# A minibinder against a bacterial muconolactone isomerase domain-containing protein

Target sequence: MLVMGIFKLRKPAGMSDKEFYTVWQKESEAAMEAVRQGAIKAVWKAAGNPWVIAVIDVGSGDDIDHALQGLPIWRMGYQQMVESIEWIPLRPYENWAEDLKRLAAEAA

Starting binder: NEDEALMYSFVVVIFLVALRGIAAEGGSPENRARMRRLVRRALRVIRRLPPDERRKYLRKLERFRRRYLN

A model of the two together, with the target as the first chain:
């Protein structure tokens, strides 16, 4: 199952800009390598917001938590930099296109 | 170094997550081929890890291979 994660980051009180961006830099290096290796479908930085958007393939909700536990941010103990995560389950558009053929025929 | 270990261990974790995602779609020949490709990529990354982590992830990957790809 494909899921999109929208990671909304926030600098915690008492954290310097240098520490905040240094930890994020390490996270970004891991994310880029995961994309290069083909482990992650895609990753983007939201323009104008401190958000990272990633698309990953998971077998269950357990895998979402396992993926989070593997993040540099989690392993370094900087989870408080992540204010919230929105998870959106995705379908291949081709599968929806097949449903639409049936739905359009049935509507007639 | 420690930064590289963090990076590559994350990559391996996400490969394992993706493999379970494909396995959940079913054991078609196409999906088995996809899983075999990801296993090969994961093995190359695992070699970049320190010995203790390398052994840990090799065991996880072998367990996956045995269950879904034997």
């Amino acid at each position: 199952m494909l899921v999109m994660g929208i990671f909304k980051l926030r600098k915690p009180a008492g954290m310097s800009d240098k520490e905040f961006y240094t930890v994020w830099q390490k996270e970004s290096e891991a994310a880029m390598e995961a994309v290069r290796q083909g482990a992650i479908k895609a990753v983007w930085k939201a323009a104008g917001n401190p958000w990272v958007i990633a698309v990953i393939d998971v077998g269950s909700g357990d895998d979402i938590d396992h993926a989070l536990q593997g993040l540099p941010i989690w392993r370094m103990g900087y989870q408080q930099m992540v204010e919230s995560i929105e998870w959106i389950p995705l379908r291949p558009y081709e599968n929806w296109a097949e449903d639409l053929k049936r739905l359009a025929a049935e509507a007639a | 170094n420690e930064d590289e270990a963090l990076m590559y261990s994350f990559v391996v974790v996400i490969f394992l997550v993706a493999l379970r995602g494909i396995a959940a779609e079913g054991g078609s020949p196409e999906n088995r081929a996809r899983m075999r490709r990801l296993v090969r990529r994961a093995l190359r990354v695992i070699r970049r890890l320190p010995p203790d982590e390398r052994r840990k992830y090799l065991r996880k990957l072998e367990r996956f291979r045995r269950r879904y790809l034997n």

All structures and mutation effects here come from computational prediction, not measurement.

## The flanks of the interface

Step 1 is L6Q/R34M. Binder L6 rests against target R75 and M76, and binder R34 sits near the like-charged target K41. Predicted binding goes down, so the starting design remains the parent, the best design so far. Q6 keeps only M76, and the lost hydrophobic contact may outweigh any relief from charge repulsion.

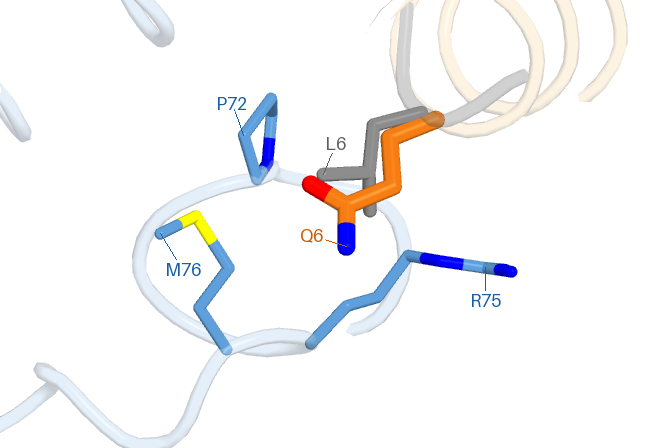
L6Q beside target P72, R75 and M76, with the old side chain gray, the new one orange and target residues blue. The close-ups each come from a single predicted structure, whose polar contacts are dashed; the discussion ignores those that don't recur across predictions.

Step 2, Y8S/Y57H, replaces tyrosines that lie against target E33 and graze target R75, respectively. The variant loses predicted affinity. Neither replacement holds a steady contact, and binder R48 now sits near target R36, which may add repulsion.

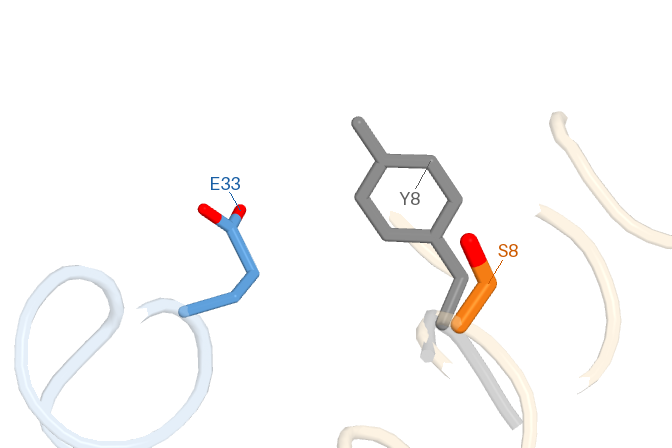
Y8S beside target E33.

Step 3 is I22R/V45Y, where I22 skims target D57 and V45 meets target Q37. Binding is expected to decrease relative to the parent. R22 forms a salt bridge with D57, and Y45 hydrogen-bonds to target E33 and Q37. However, binder Y8, F10 and V11 all lose contacts, suggesting that the new polar bonds come at the expense of helix 1 packing.

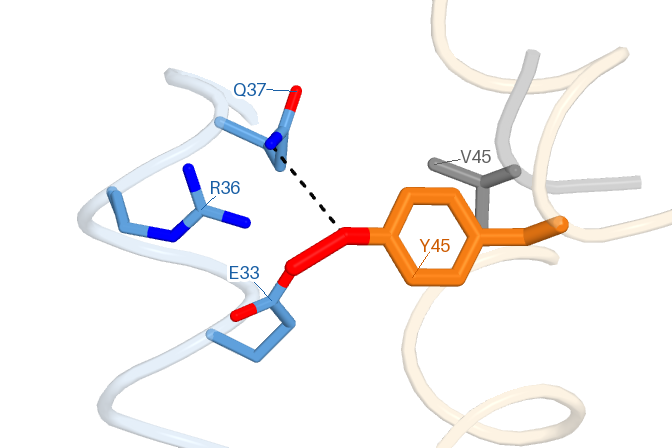
V45Y with target E33, R36 and Q37.

## Along the face of helix 1

Step 4, V13I/V17I, enlarges V13, which touches target G70, and V17, which touches target V58, D63 and A67. The change is neutral for modelled binding, and the parent stays, as it does after any tie. I17 adds target H66, but I13 makes only glancing contacts and binder R20 loses its packing against D63, so the effects may cancel.

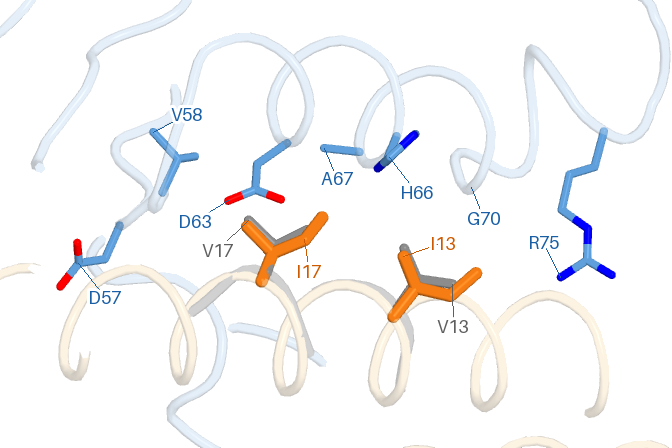
V13I/V17I with target V58, D63, H66, A67 and G70.

Step 5 is M7F/Y57W. M7 lies across target E29, A30 and E33, while Y57 brushes target R75. Predicted binding falls sharply. F7 keeps the same neighbors, W57 has no steady contact, and binder D3 stops packing against target K26. A rigid ring may suit this acidic patch poorly, but the contacts hardly explain so large a loss.

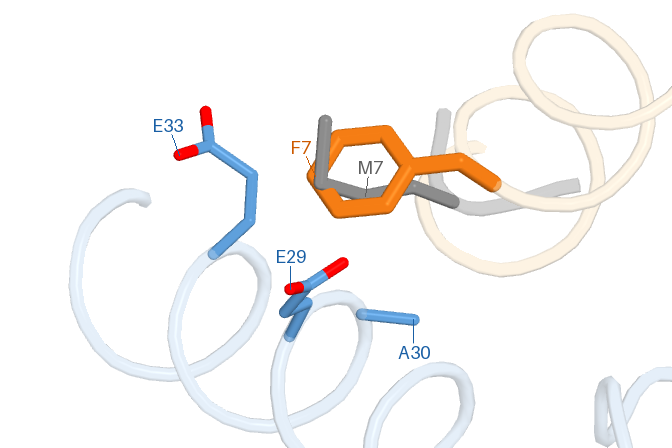
M7F with target E29, A30 and E33.

Step 6, A18K/R41K, alters light contacts: A18 with target A39 and D57, and R41 with target Q37 and G38. The variant keeps its predicted affinity. K18 hydrogen-bonds to the G38 backbone and leans on A39, a gain perhaps offset by binder V45 losing Q37.

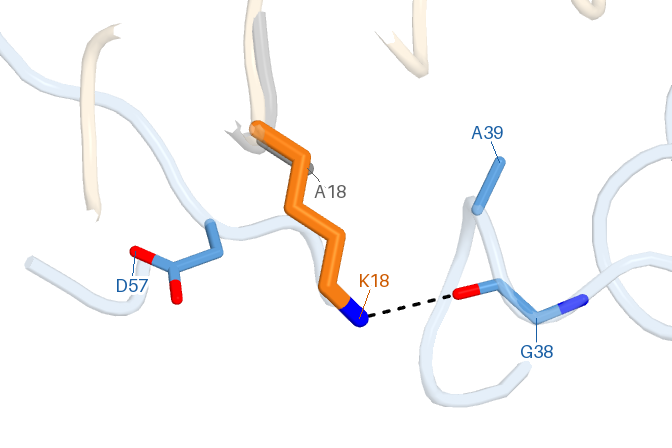
A18K with target G38, A39 and D57.

Step 7 is I14V/V17Y. I14 nestles against target A39, I40 and A67, beside the V17 site on target V58, D63 and A67. Binding is expected to weaken. V14 no longer reaches A67, Y17 trades V58 for target H66, and binder V13 loses target G70. A new backbone hydrogen bond from binder A18 to target D57 apparently cannot replace that nonpolar packing.

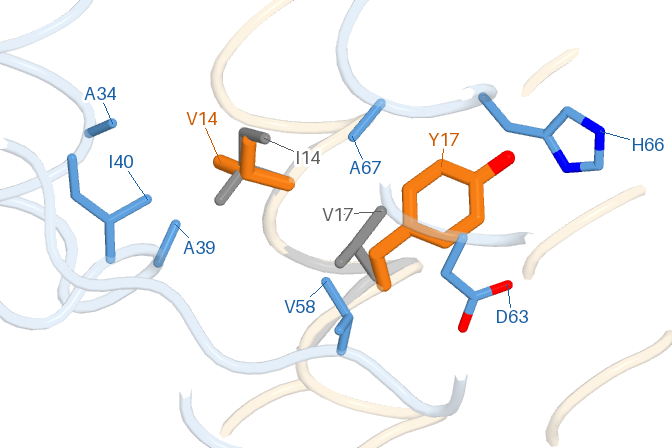
I14V/V17Y with target A39, I40, V58, D63, H66 and A67.

Step 8 is F10Y/R41Y. F10 occupies a pocket lined by target A30, A34, I40, G70, L71 and P72, while R41 grazes target Q37 and G38. The pair is a major setback for predicted binding. Y10 loses I40, and Y41 only brushes Q37. Burying a hydroxyl in a nonpolar pocket is the likely cost, though the mutations are not separated.

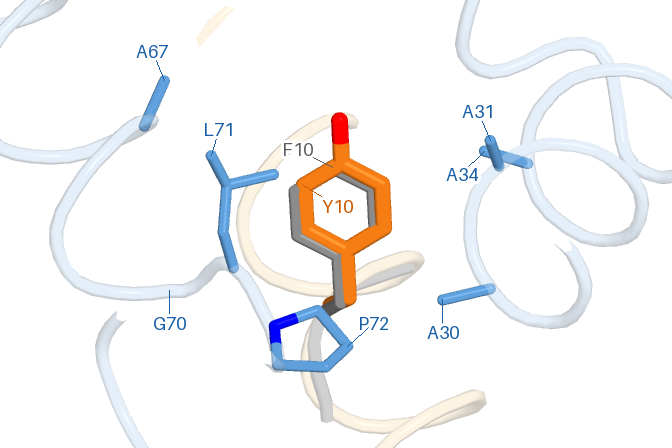
F10Y among target A30, A34, G70, L71 and P72.

## Around the target's G59 and G38 loops

Step 9 is G21H/E53Y. G21 lightly touches target M1, D57, V58 and G59, and E53 forms a salt bridge with target R75. Computed binding stays put. H21 hydrogen-bonds to D57 and settles against V58 and G59. Losses probably balance this: the salt bridge goes, binder F10 loses target I40, and binder V17 loses target V58 and A67.

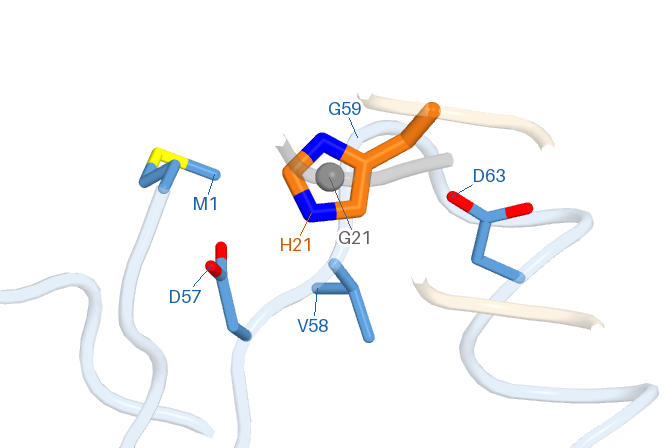
G21H with target M1, D57, V58 and G59.

Step 10 is F15L/L43R. F15 covers target Q37, G38 and A39, while L43 has no steady partner on the target. The variant gains predicted affinity and becomes the parent. L15 touches only A39, and binder R41 now lies against Q37, so the smaller side chain may make room for helix 2. R43 makes no steady contact, but an indirect contribution remains possible.

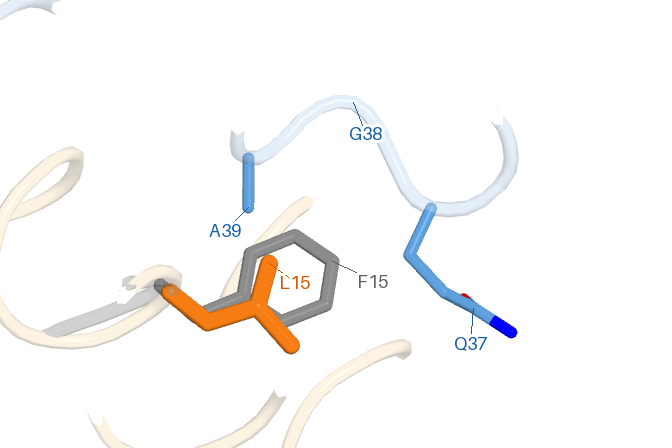
F15L with target Q37, G38 and A39.

Step 11 is Y8L/R41T. Y8 contacts target E33, and R41 both rests on target Q37 and hydrogen-bonds to its backbone. Binding is expected to stay level with the new parent. L8 loses E33, while T41 still touches Q37 without the hydrogen bond, so both lost interactions seem dispensable in this background.

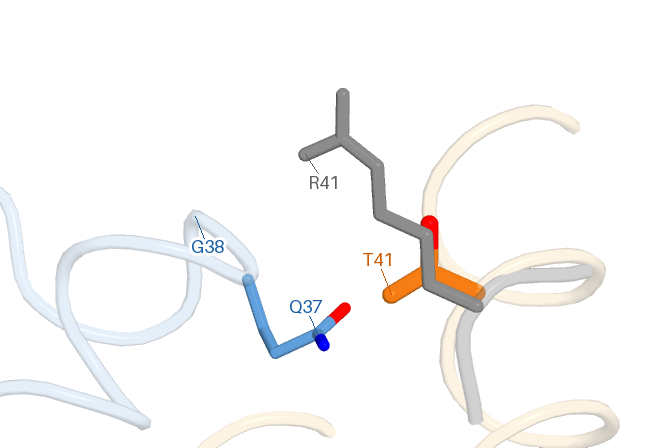
R41T beside target Q37 and G38.

## The central nonpolar pocket

Step 12, S9E/F10R, replaces the serine that hydrogen-bonds to target R75 and the phenylalanine in the pocket. It is a severe setback for predicted binding. The binder can no longer be placed reliably, so its new contacts are unknown. Putting a charge into a nonpolar pocket is a plausible cause, though E9 may contribute.

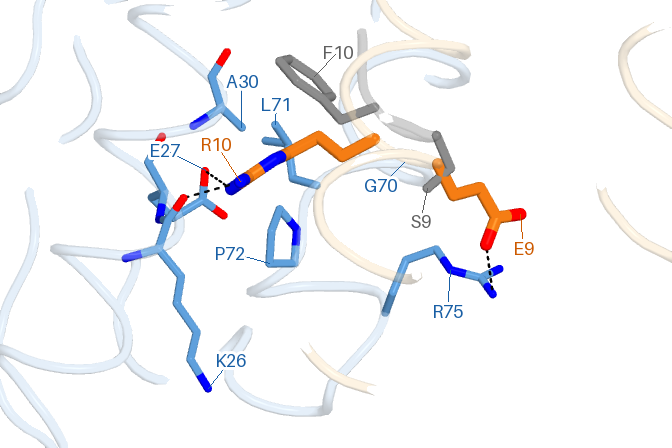
S9E/F10R with target A30, G70, L71, P72 and R75.

Step 13, F10H/L15I, changes the same pocket residue and the leucine on target A39. Modelled binding goes down. I15 keeps A39, but H10 loses target A34 and I40, although binder I14 picks up I40. Histidine is smaller and more polar than phenylalanine, and with tyrosine and arginine it suggests that this pocket disfavors polarity.

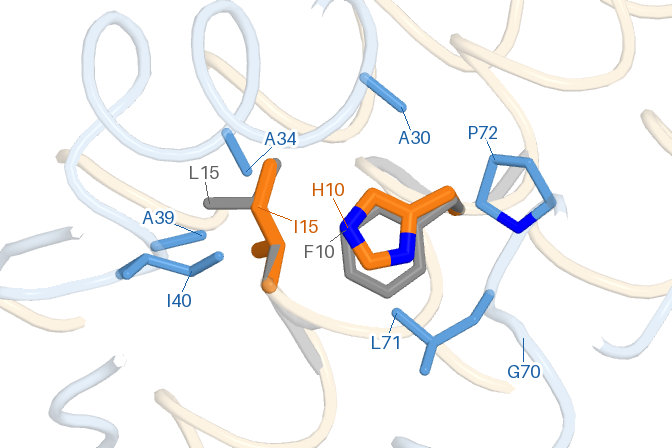
F10H/L15I with target A30, A34, A39, I40 and L71.

Step 14 is I14F/V17I. In this parent, I14 touches target A39 and I56, and V17 touches target V58 and D63. The variant loses a great deal of predicted affinity. Yet F14 adds target I40, A67 and L71, and I17 adds A67. Binder F10 exchanges target G70 for A31, hinting that a second ring crowds the first. More contacts need not mean a better fit.

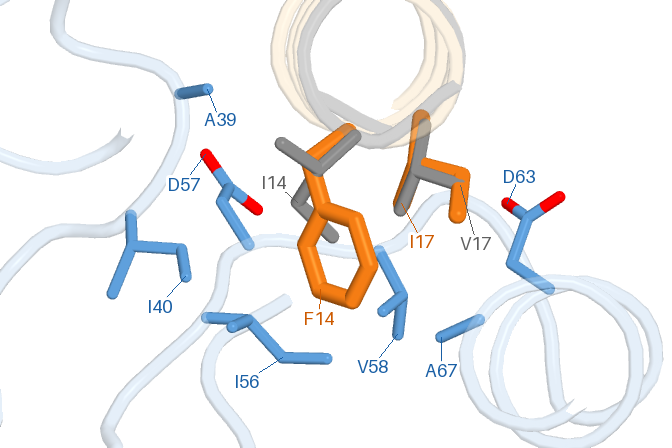
I14F/V17I with target A39, I40, I56, V58, D63 and A67.

## The acidic patch at E29 and the strand at I56

Step 15, M7R/I14M, replaces the methionine across target E29, A30 and E33 and the isoleucine on target A39 and I56. Binding is expected to increase, and both mutations join the parent. R7 keeps those neighbors and adds a salt bridge to E29, while M14 contacts target I40, I56 and A67. Flexible, unbranched methionine may fill this space without the crowding of a ring, but this step cannot assign the credit.

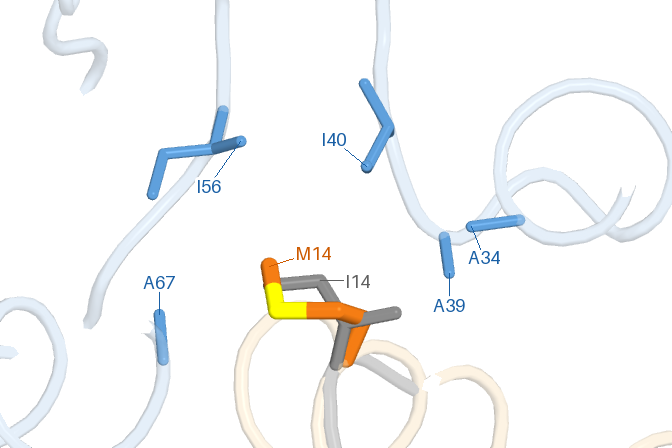
I14M among target A34, A39, I40, I56 and A67.

Step 16 is R7M/V13T, changing the arginine paired with target E29 and the valine on target G70. It is neutral for predicted binding. M7 keeps the packing without the salt bridge, and T13 only skims target H66 and G70. The bridge therefore seems to add little.

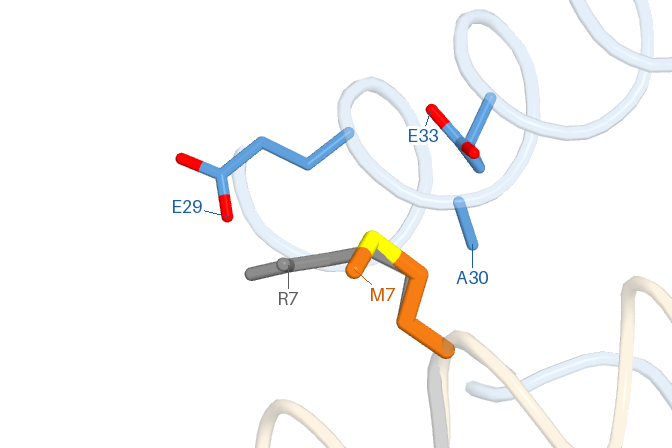
R7M with target E29, A30 and E33.

Step 17, A5T/R7M, repeats that reversion alongside a mutation at A5, which has no steady target contact. Computed binding holds level. T5 gains no partner, the salt bridge goes, and binder R41 loses its packing on target Q37. These ties point toward M14 as the source of the gain in step 15, though each includes a second mutation. The parent retains R7.

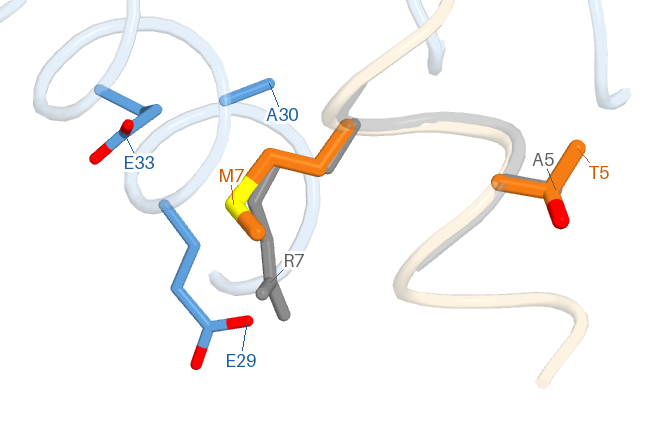
A5T/R7M with target E29, A30 and E33.

Step 18 is R7N/E25K. R7 spans target E29, A30 and E33, and E25 sits near the like-charged target D57. The variant loses predicted affinity. N7 hydrogen-bonds to the A30 backbone, K25 forms a salt bridge with D57, and binder M14 adds target A39. However, N7 loses both E33 and the E29 bridge. Since methionine manages without that bridge, asparagine may simply be too short, although K25 could share the blame.

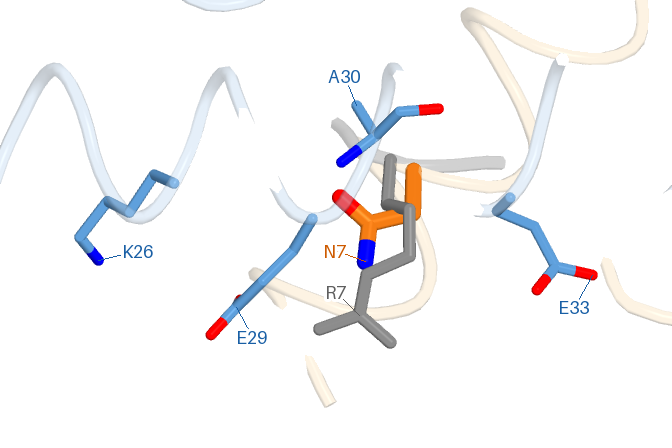
R7N with target K26, E29, A30 and E33.

Step 19 is M14I/V17I. M14 reaches target I40, I56 and A67, and V17 meets target V58 and D63. Binding is expected to fall below the parent's. I14 touches target A39 and A67 but misses I40 and I56. I17 adds target H66 and A67, while binder V13 and R20 lose their packing on target G70 and D63, respectively. V17I was part of a tie in step 4, so losing methionine is the likelier cause.

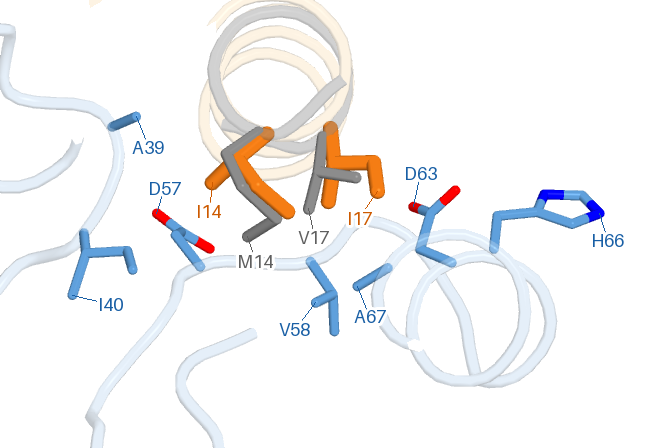
M14I/V17I with target A39, I40, V58, D63, H66 and A67.

## The whole interface

The best design by prediction carries M7R/I14M/F15L/L43R: NEDEALRYSFVVVMLLVALRGIAAEGGSPENRARMRRLVRRARRVIRRLPPDERRKYLRKLERFRRRYLN

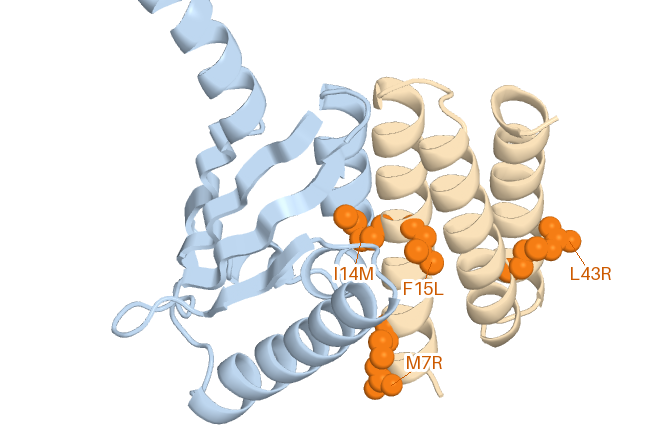
The final complex, with the target pale blue, the binder pale orange and side chains that differ from the start as orange spheres.

The predictions favor a binder whose first helix presents a closely fitted nonpolar center. Position 10 prefers phenylalanine, in the pocket between target A30, A34, I40 and G70 to P72. Position 14 does best with flexible methionine reaching target I40, I56 and A67. Leucine at 15, introduced together with R43, suits the loop at target A39, and valine suffices at 17, where no variant with a larger residue comes out ahead.

Around that center, the predictions favor a long side chain at 7, arginine or methionine, across target E29 to E33, and probably leucine at 6 against target R75 and M76. Binder D3, R20 and E53 retain salt bridges to target K26, D63 and R75, respectively, though their individual worth is untested.

The computed results argue against polar or charged residues at 10, a ring or a short side chain at 7 or 14, and peripheral bonds that cost central packing. Neither variant that adds a salt bridge to target D57 improves predicted binding.